The starting design is a nanobody set against a bacterial 5-hydroxyisourate hydrolase, which it meets with all its CDR loops and part of its framework. The structures and outcomes described here are computed predictions that no experiment has verified.

Target sequence: MKRLTTHVLDTAKGKPGSNIKIELYSLQNGRELIKTLTTNSDGRTDEPLLEGDAFNHGQWELVFHVGNYFSETQNTDATMPFLDEIPLRFSISSDAHYHVPLLVSPWSYSTYRGS

Starting design: QVQLVESGGGLVQAGGSLRLSCAASGNIRKILAAGWYRQTPGSQRELVATIWLQSTAIAGNTNYVDSVKGRFTISGDNAKNTVYLQMSSLKPEDTAVYYCNLVALLEESPDAYFYWGQGTQVTVSS

Folding the sequences together gives this model.
């Protein structure tokens, strides 16, 4: 089933990244905020970022707000965190499941397409 | 089902060396990242070292807590589904239970999961 999903994994603590705000932007006509979700206790969202008629081909951007998460859980600098907003820009070019997770620590991050 | 087995712990004199291994079994397609953690009684588990394993050629993808820099080296081998912690110049304050943690992709799953070992004791005597 065609959909966009994500998963936040805290590689510094070795556990899911919970209570992290995620914003989804469409880049088709400028940069337009489409959806805002927060990760649950498993580091996932309770609903897909895109599904059904909202799932469209084009360029998209996920923005993960990790600064407050790290300051609250790992005592990093809340005022000027090294990583605060992490943007991931990607393209959807087929009717498929796109799983785009974030593996993140206070000092680095990585993503991959899981599907 | 994935299971992790740590080994290589034990009793060692200060200044000595140990090599910890964390071998994963099960239907693992690829280990993406790993870490070693340690815990003493009454304390929270603390990070020791992390490594990105998505590229075997990238030596700069490690991070260490300050107290072990220059003494400990984390490494991994995706062909063997195994992660290592080489510990040298050991000090009594390194005494702890050491745990490995893996972020791994399973076969035929788009998702990655965390897996924890059950721990191995390291005791450094003076």
């Amino acid at each position: 089933m065609k959909r966009l999903t994500t998963h936040v994994l805290d590689t510094a603590k070795g556990k899911p990244g919970s209570n992290i705000k995620i914003e989804l932007y469409s880049l088709q006509n400028g940069r337009e905020l489409i959806k805002t979700l927060t990760t649950n206790s498993d580091g996932r969202t309770d609903e897909p970022l895109l599904e059904g008629d909202a799932f469209n081909h084009g360029q998209w951007e996920l923005v993960f707000h990790v600064g407050n998460y790290f300051s609250e859980t790992q005592n990093t600098d809340a005022t000027m965190p090294f990583l605060d907003e992490i943007p991931l820009r990607f393209s959807i070019s087929s009717d498929a499941h796109y799983h785009v997770p974030l593996l993140v620590s206070p000092w680095s991050y990585s993503t991959y397409r899981g599907s | 089902q994935v299971q992790l087995v740590e080994s290589g712990g034990g009793l060692v004199q200060a200044g000595g060396s140990l090599r910890l291994s964390c071998a994963a079994s099960g239907n693992i397609r690829k280990i993406l990242a790993a870490g070693w953690y340690r815990q003493t009684p009454g304390s929270q588990r603390e990070l020791v070292a992390t490594i990105w394993l998505q590229s075997t050629a990238i030596a700069g993808n490690t991070n260490y807590v300050d107290s072990v820099k220059g003494r400990f080296t984390i490494s991994g081998d995706n062909a063997k589904n195994t992660v290592y912690l080489q510990m040298s110049s050991l000090k009594p304050e390194d005494t702890a239970v050491y745990y490995c943690n893996l972020v791994a992709l399973l076969e035929e799953s788009p998702d990655a999961y965390f897996y924890w070992g059950q721990g191995t004791q390291v005791t450094v005597s003076s």

Residues are numbered sequentially along each chain, not by an antibody scheme. In CDR1, the binder's Leu32 rests on target Leu103 and Tyr112. In CDR2, Trp52 covers target Thr11, Leu103 and Ser108 to Ser110, while Gln54 hydrogen-bonds to target Ser110. In CDR3, Asp111 forms a salt bridge with target Arg44, and Phe114 lies across target Leu9, Asp10 and Gly14 to Pro16. From the framework, Tyr37 and Trp116 hydrogen-bond to the target backbone between Thr11 and Gly14, and Leu47 and Asn63 lean on target Trp107. This design is the current lead until a mutant improves on it.

Q: Does W52M undermine what the current lead is predicted to do well against the target?

A: No, the model has it building on that. The CDR2 tryptophan spreads over target Thr11, Leu103, Ser108, Tyr109 and Ser110, with a hydrogen bond to Ser108. Methionine keeps only Thr11 and Leu103, so lost contacts cannot themselves explain the gain. A slim, flexible, nonpolar chain may simply fit here more comfortably than a rigid double ring. W52M is carried forward.

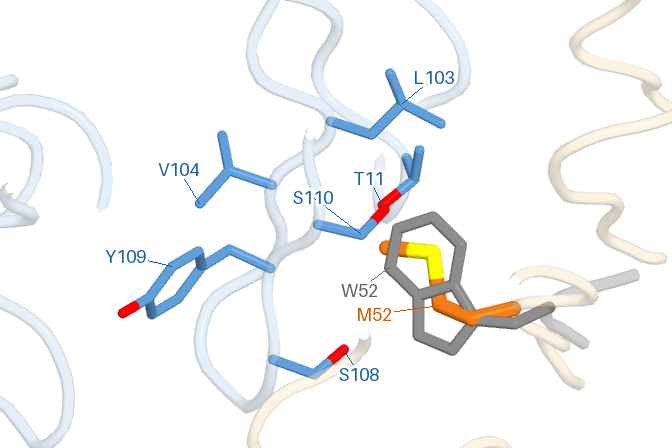
W52M beside target Thr11, Leu103 and Ser108 to Ser110, with the old side chain gray, the new one orange and target residues blue. Only one of the repeated predictions is pictured each time, with dashes for its possible hydrogen bonds; the text goes by what most predictions agree on, which may be fewer bonds.

Q: Suppose F114W were present. Would the nanobody be a poorer predicted binder?

A: Yes, a poorer one. Tryptophan keeps this CDR3 phenylalanine's partners, adds target Thr11 and hydrogen-bonds to the backbone of target Lys15. The binder's Val103 also reaches target Leu9. However, binder Leu32, Tyr37 and Thr50 lose their packing against target Leu103, Ala12 and Trp107, respectively. The larger ring may win its local contacts by unsettling the rest of the interface. Phe114 stays.

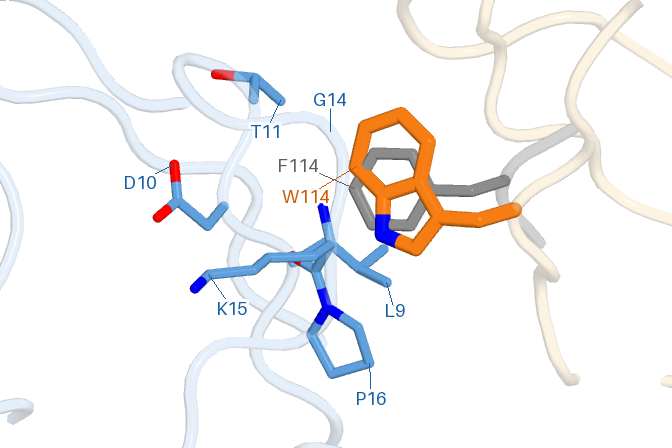
F114W with target Leu9 to Thr11 and Gly14 to Pro16.

Q: How would I58V change the binder's modelled engagement with the target?

A: It leaves engagement about the same. Ile58 in CDR2 rests on target Tyr109, whereas valine, a carbon shorter, has no lasting contact. That bit of hydrophobic packing appears to be worth little. As with every tie, the current lead stands.

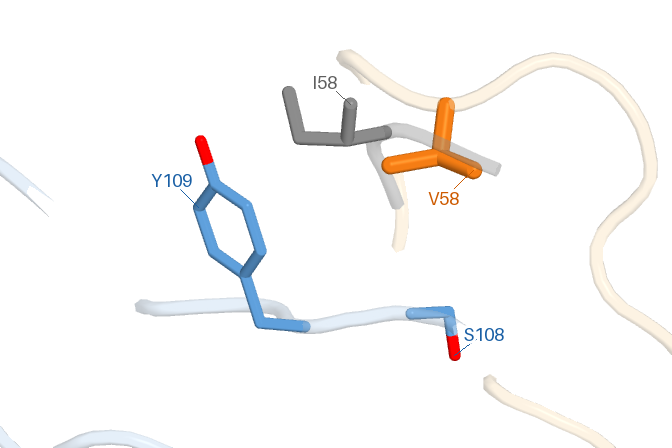
I58V near target Ser108 and Tyr109.

Q: Which tag does the prediction give the T56V mutant: better, worse or tie?

A: Tie. Thr56 in CDR2 only grazes target Ser110 and Thr111. Valine has nearly the same shape, with a methyl in place of the hydroxyl, and makes no consistent contact. The hydroxyl seems to have no important job here.

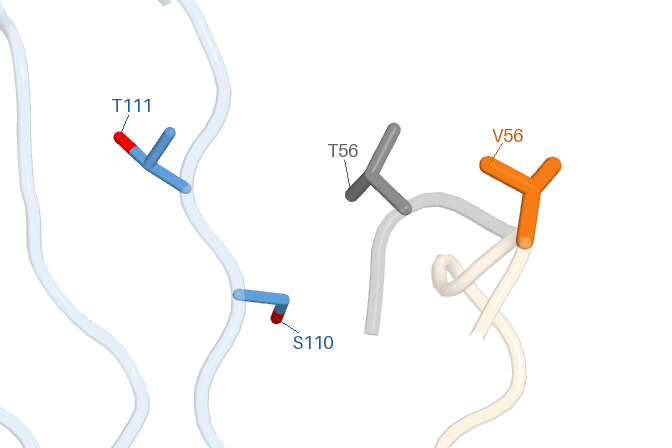
T56V near target Ser110 and Thr111.

Q: Does P110N undercut the current lead's predicted hold on the target?

A: No, it keeps pace. Proline and asparagine at this CDR3 position both lie against Gly114 and Ser115, at the end of the target chain. Trading a rigid ring for a polar amide makes little difference, which suggests an undemanding spot.

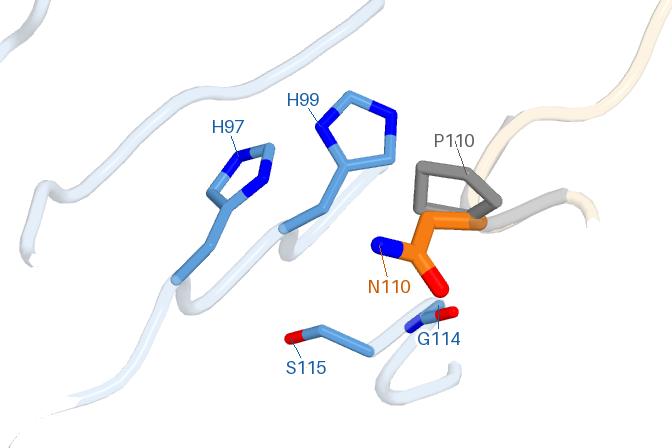
P110N with target His97, His99, Gly114 and Ser115.

Q: Suppose the binder carried A57G. Would it be expected to bind less well?

A: No, about as well as before. Ala57 in CDR2 just brushes target Tyr109, and glycine has no stable contact. Neither losing the methyl nor freeing the backbone appears to matter much on this fringe of the interface.

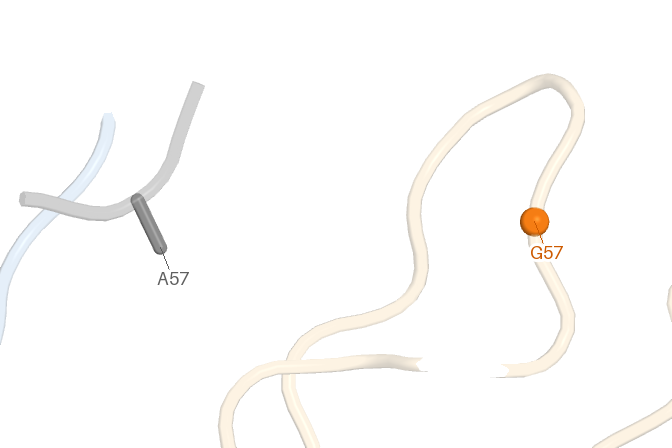
A57G, with the old binder laid onto the new pose and no target residue close enough to be drawn.

Q: What would A33N do to predicted engagement with the target?

A: It leaves it essentially unchanged. Ala33 in CDR1 lightly touches target Thr11 and Leu103. The larger asparagine settles against Thr11, while the binder's Met52 loses its packing on both. One side chain seems to take over space from another, with no net benefit.

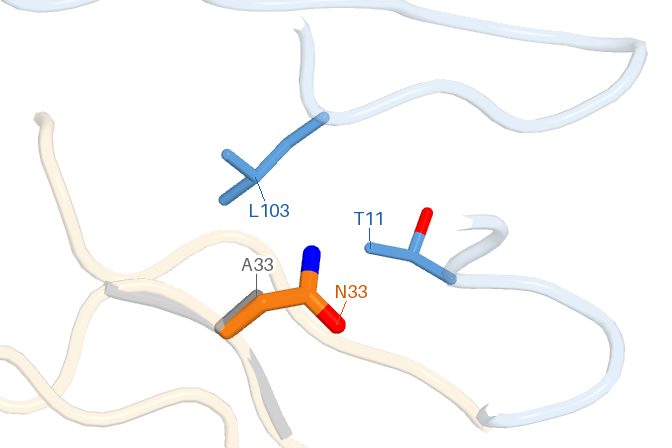
A33N beside target Thr11 and Leu103.

Q: Is the N101H mutant computed to be better, worse or a tie?

A: Worse. Asn101, at the base of CDR3, only skims target Gly14. Histidine presses against that glycine and hydrogen-bonds to its backbone, so the contacts alone do not explain the setback. The ring may be awkward in an area that binder Phe114 and Trp116 already occupy. Asn101 is kept.

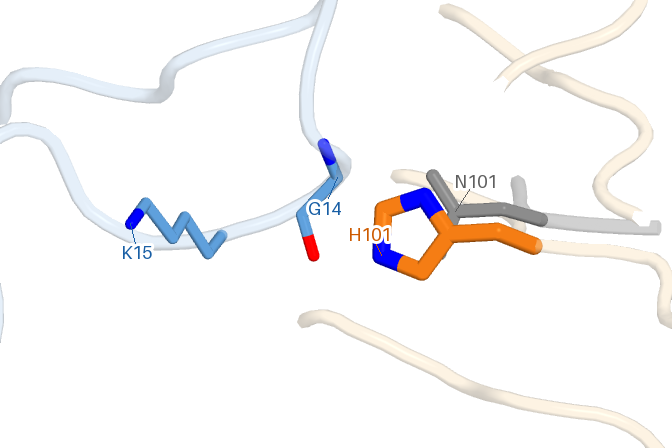
N101H next to target Gly14 and Lys15.

Q: Does P110L undermine what the current lead achieves in the model?

A: No, it holds level. Leucine keeps the CDR3 proline's contacts with target Gly114 and Ser115 and extends to target His97, while binder Asp111 gains packing on target His7. The added nonpolar surface brings no clear advantage, so Pro110 remains.

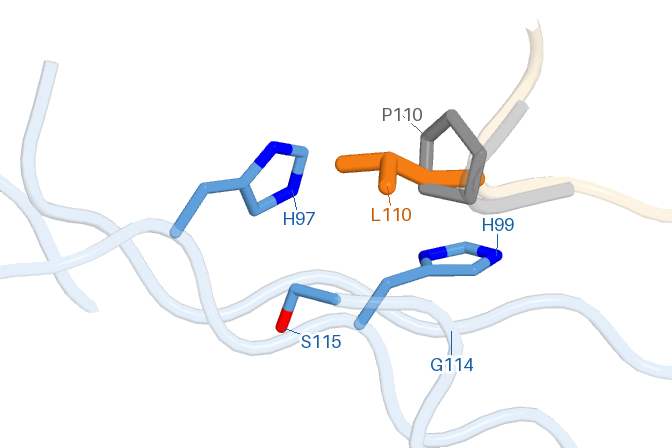
P110L with target His97, His99, Gly114 and Ser115.

Q: With L32I in place, would this become a poorer binder by prediction?

A: Yes, a poorer one. Both isomers sit against target Leu103 and Tyr112, so the contacts offer no explanation. Isoleucine branches closer to the backbone, which might suit either the CDR1 loop or this hydrophobic patch less well. Leu32 stays.

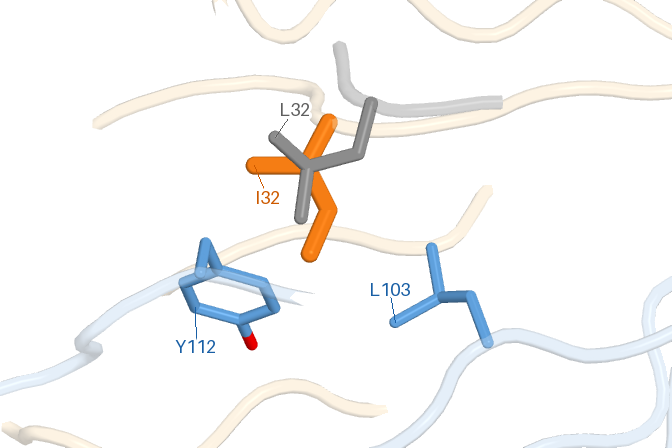
L32I against target Leu103 and Tyr112.

Q: How would V103L alter the binder's computed engagement?

A: It strengthens engagement. The binder's Val103, in CDR3, touches the target's Leu103, which happens to share its number. Leucine keeps that contact and reaches target Leu9, and binder Phe114 gains target Thr11. Binder Thr50, Met52 and Leu105 lose packing on target Trp107, Thr11 and Tyr112, respectively. Bridging the target's leucines with a longer nonpolar chain probably outweighs those losses. V103L joins W52M in the current lead.

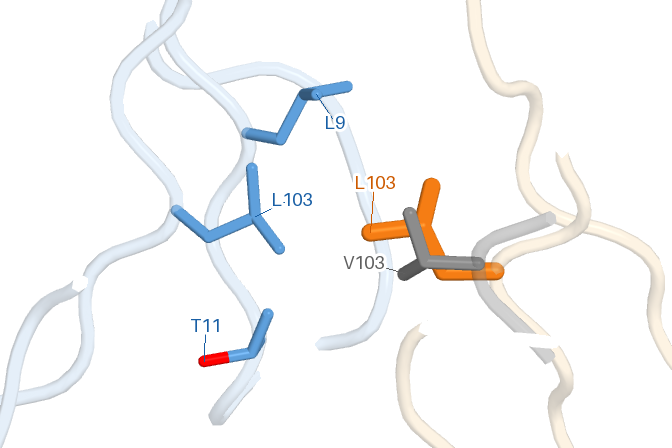
V103L among target Leu9, Thr11 and Leu103.

Q: Better, worse or tie: how does the model tag the L32E mutant?

A: Worse. Glutamate keeps the CDR1 leucine's contact with target Tyr112 but loses target Leu103. Binder Met52 regains target Thr11 and binder Asp111 packs against target His7, without making up the difference. A charge is likely unwelcome on this greasy patch, and since isoleucine also falls short, leucine's shape seems to matter too. The replacement is dropped.

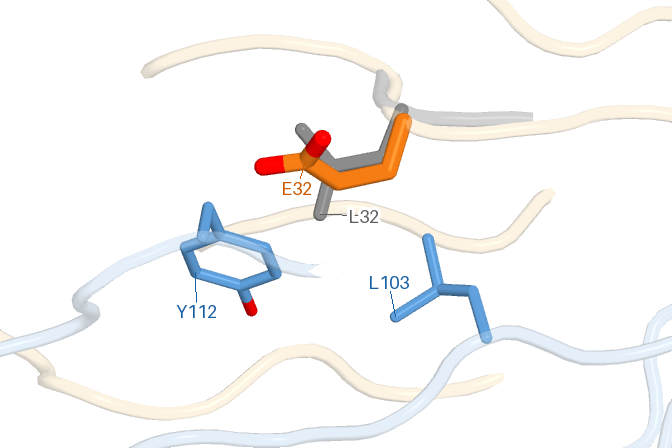
L32E beside target Leu103 and Tyr112.

Q: Does P110L, now alongside V103L, erode the current lead's predicted binding?

A: No, it keeps pace again. Leucine once more adds target His97 to the proline's partners, Gly114 and Ser115. Binder Met52, Gln54 and Asp111 pick up packing on target Thr11, Tyr112 and His7, respectively. Even so, the position looks just as tolerant in this background, and proline is retained.

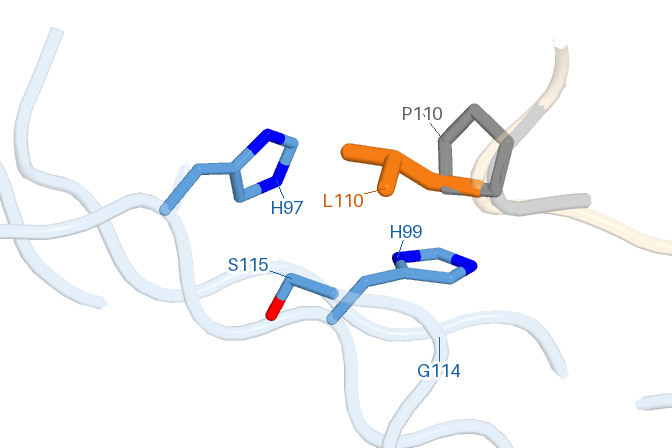
P110L in the V103L background, with target His97, His99, Gly114 and Ser115.

Q: Suppose Q54A were introduced. Would predicted binding suffer?

A: No, it is about as good as before. Alanine gives up the CDR2 glutamine's hydrogen bond to target Ser110 and hardly reaches that residue, while binder Met52 recovers target Thr11. The bond appears dispensable, perhaps because water can satisfy the same groups. Gln54 stays in the current lead.

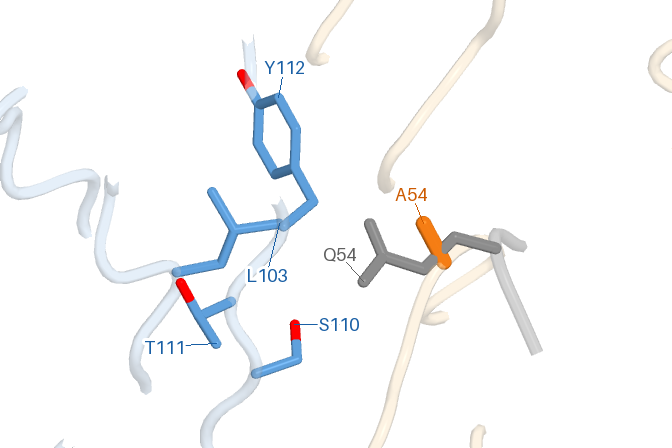
Q54A near target Leu103 and Ser110 to Tyr112.

Q: How would F114Y affect engagement in the model?

A: It weakens engagement. Tyrosine holds on to target Leu9, Gly14 and Lys15 and hydrogen-bonds to the backbone of target Asp10, but loses the phenylalanine's contact with Thr11. Binder Met52 regains that threonine, while binder Trp116 loses its packing on target Gly14. Tyrosine and tryptophan each add a hydrogen bond here and each fare worse, suggesting that the site prefers a smaller, wholly nonpolar ring. Phe114 is kept.

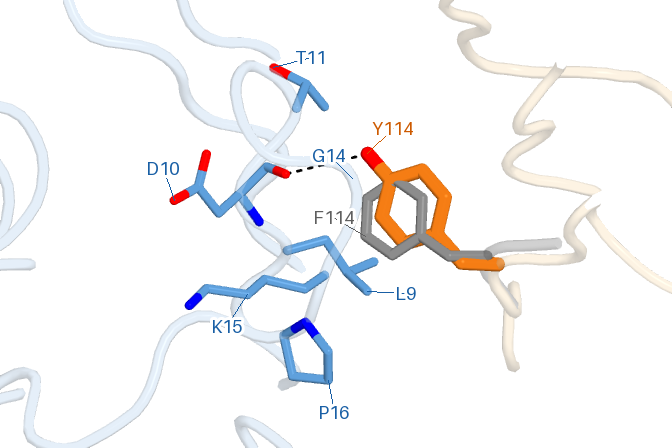
F114Y with target Leu9 to Thr11 and Gly14 to Pro16.

Q: Which predicted tag belongs on the L103I mutant: better, worse or tie?

A: Worse. The binder's leucine spans target Leu9 and Leu103, whereas isoleucine leaves both for target Thr11. Binder Ala33 and Met52 also gain Thr11 and Thr50 regains target Trp107, but binder Phe114 loses Thr11. Isoleucine, like valine, branches right next to the backbone, and that shape seems unable to bridge the target's leucines. Leucine remains.

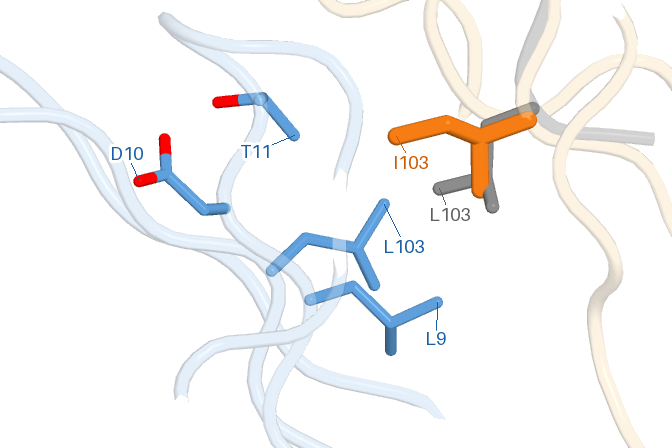
L103I with target Leu9, Asp10, Thr11 and Leu103.

Q: Does A112V undermine the current lead's modelled fit to the target?

A: Yes, it undermines it. Ala112 in CDR3 makes only light contact with target His7, Leu9 and Tyr112. Valine packs against the latter pair, and binder Met52 regains target Thr11. Nothing in these contacts accounts for the decline, though a branched side chain could crowd the site or strain the loop. Ala112 stays.

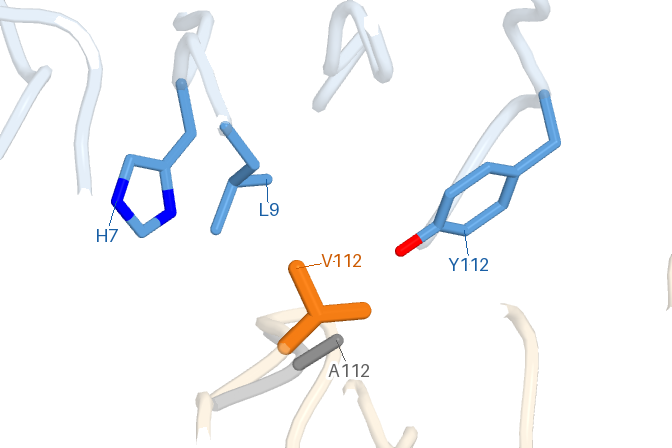
A112V among target His7, Leu9 and Tyr112.

Q: Suppose Y113L were present. Would the model make this a poorer binder?

A: No, a better one. Tyr113 in CDR3 only grazes target Arg44. Leucine is similarly light on Arg44 and also brushes target His7, while binder Met52 regains target Thr11. That last contact returns in tied and poorer mutants too, so the contacts leave the gain largely unexplained. A smaller side chain may let the loop settle more easily. Y113L is carried forward.

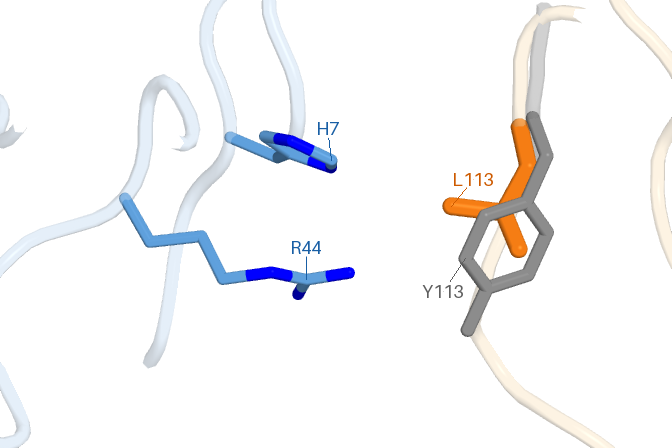
Y113L near target His7 and Arg44.

The best design overall is W52M/V103L/Y113L, which is predicted to be far better than the start and has a confidently modelled interface.

Final design: QVQLVESGGGLVQAGGSLRLSCAASGNIRKILAAGWYRQTPGSQRELVATIMLQSTAIAGNTNYVDSVKGRFTISGDNAKNTVYLQMSSLKPEDTAVYYCNLLALLEESPDALFYWGQGTQVTVSS

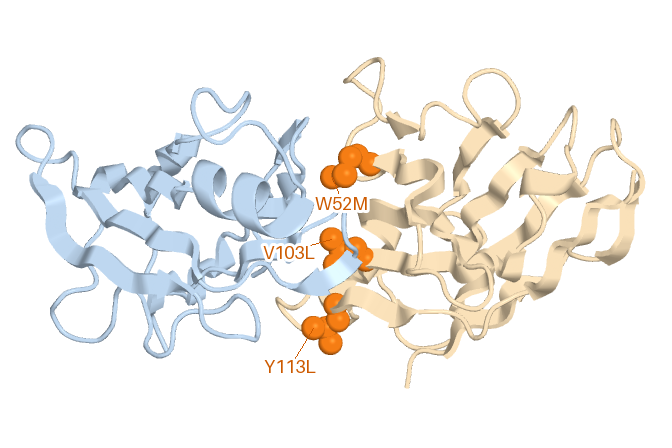
The whole final complex, with the target pale blue, the binder pale orange and the side chains that differ from the start as orange spheres.

For this target, the predictions favor well-fitted nonpolar side chains over the surface formed by its Leu9, Thr11, Leu103 and Tyr112. On the binder, that means leucine at 32 and 103, flexible methionine at 52, and phenylalanine at 114 lying along the target stretch from Leu9 to Lys15. Nearby, they favor a small alanine at 112, asparagine over histidine at 101, and leucine over tyrosine at 113.

The final model also has binder Asp111 paired with target Arg44, Leu105 on target Tyr112, Tyr37 bonded to the backbone of target Ala12, Trp116 on target Gly14, and Leu47 and Asn63 on target Trp107. None of these is replaced in any mutant, so their individual worth is untested. Binder positions 33, 54, 56 to 58 and 110 tolerate the replacements tried.

The predictions argue against a negative charge at binder position 32, branching next to the backbone at 32, 103 and 112, and larger or more polar rings at 114. Throughout, they favor the right size and shape over an extra contact or hydrogen bond.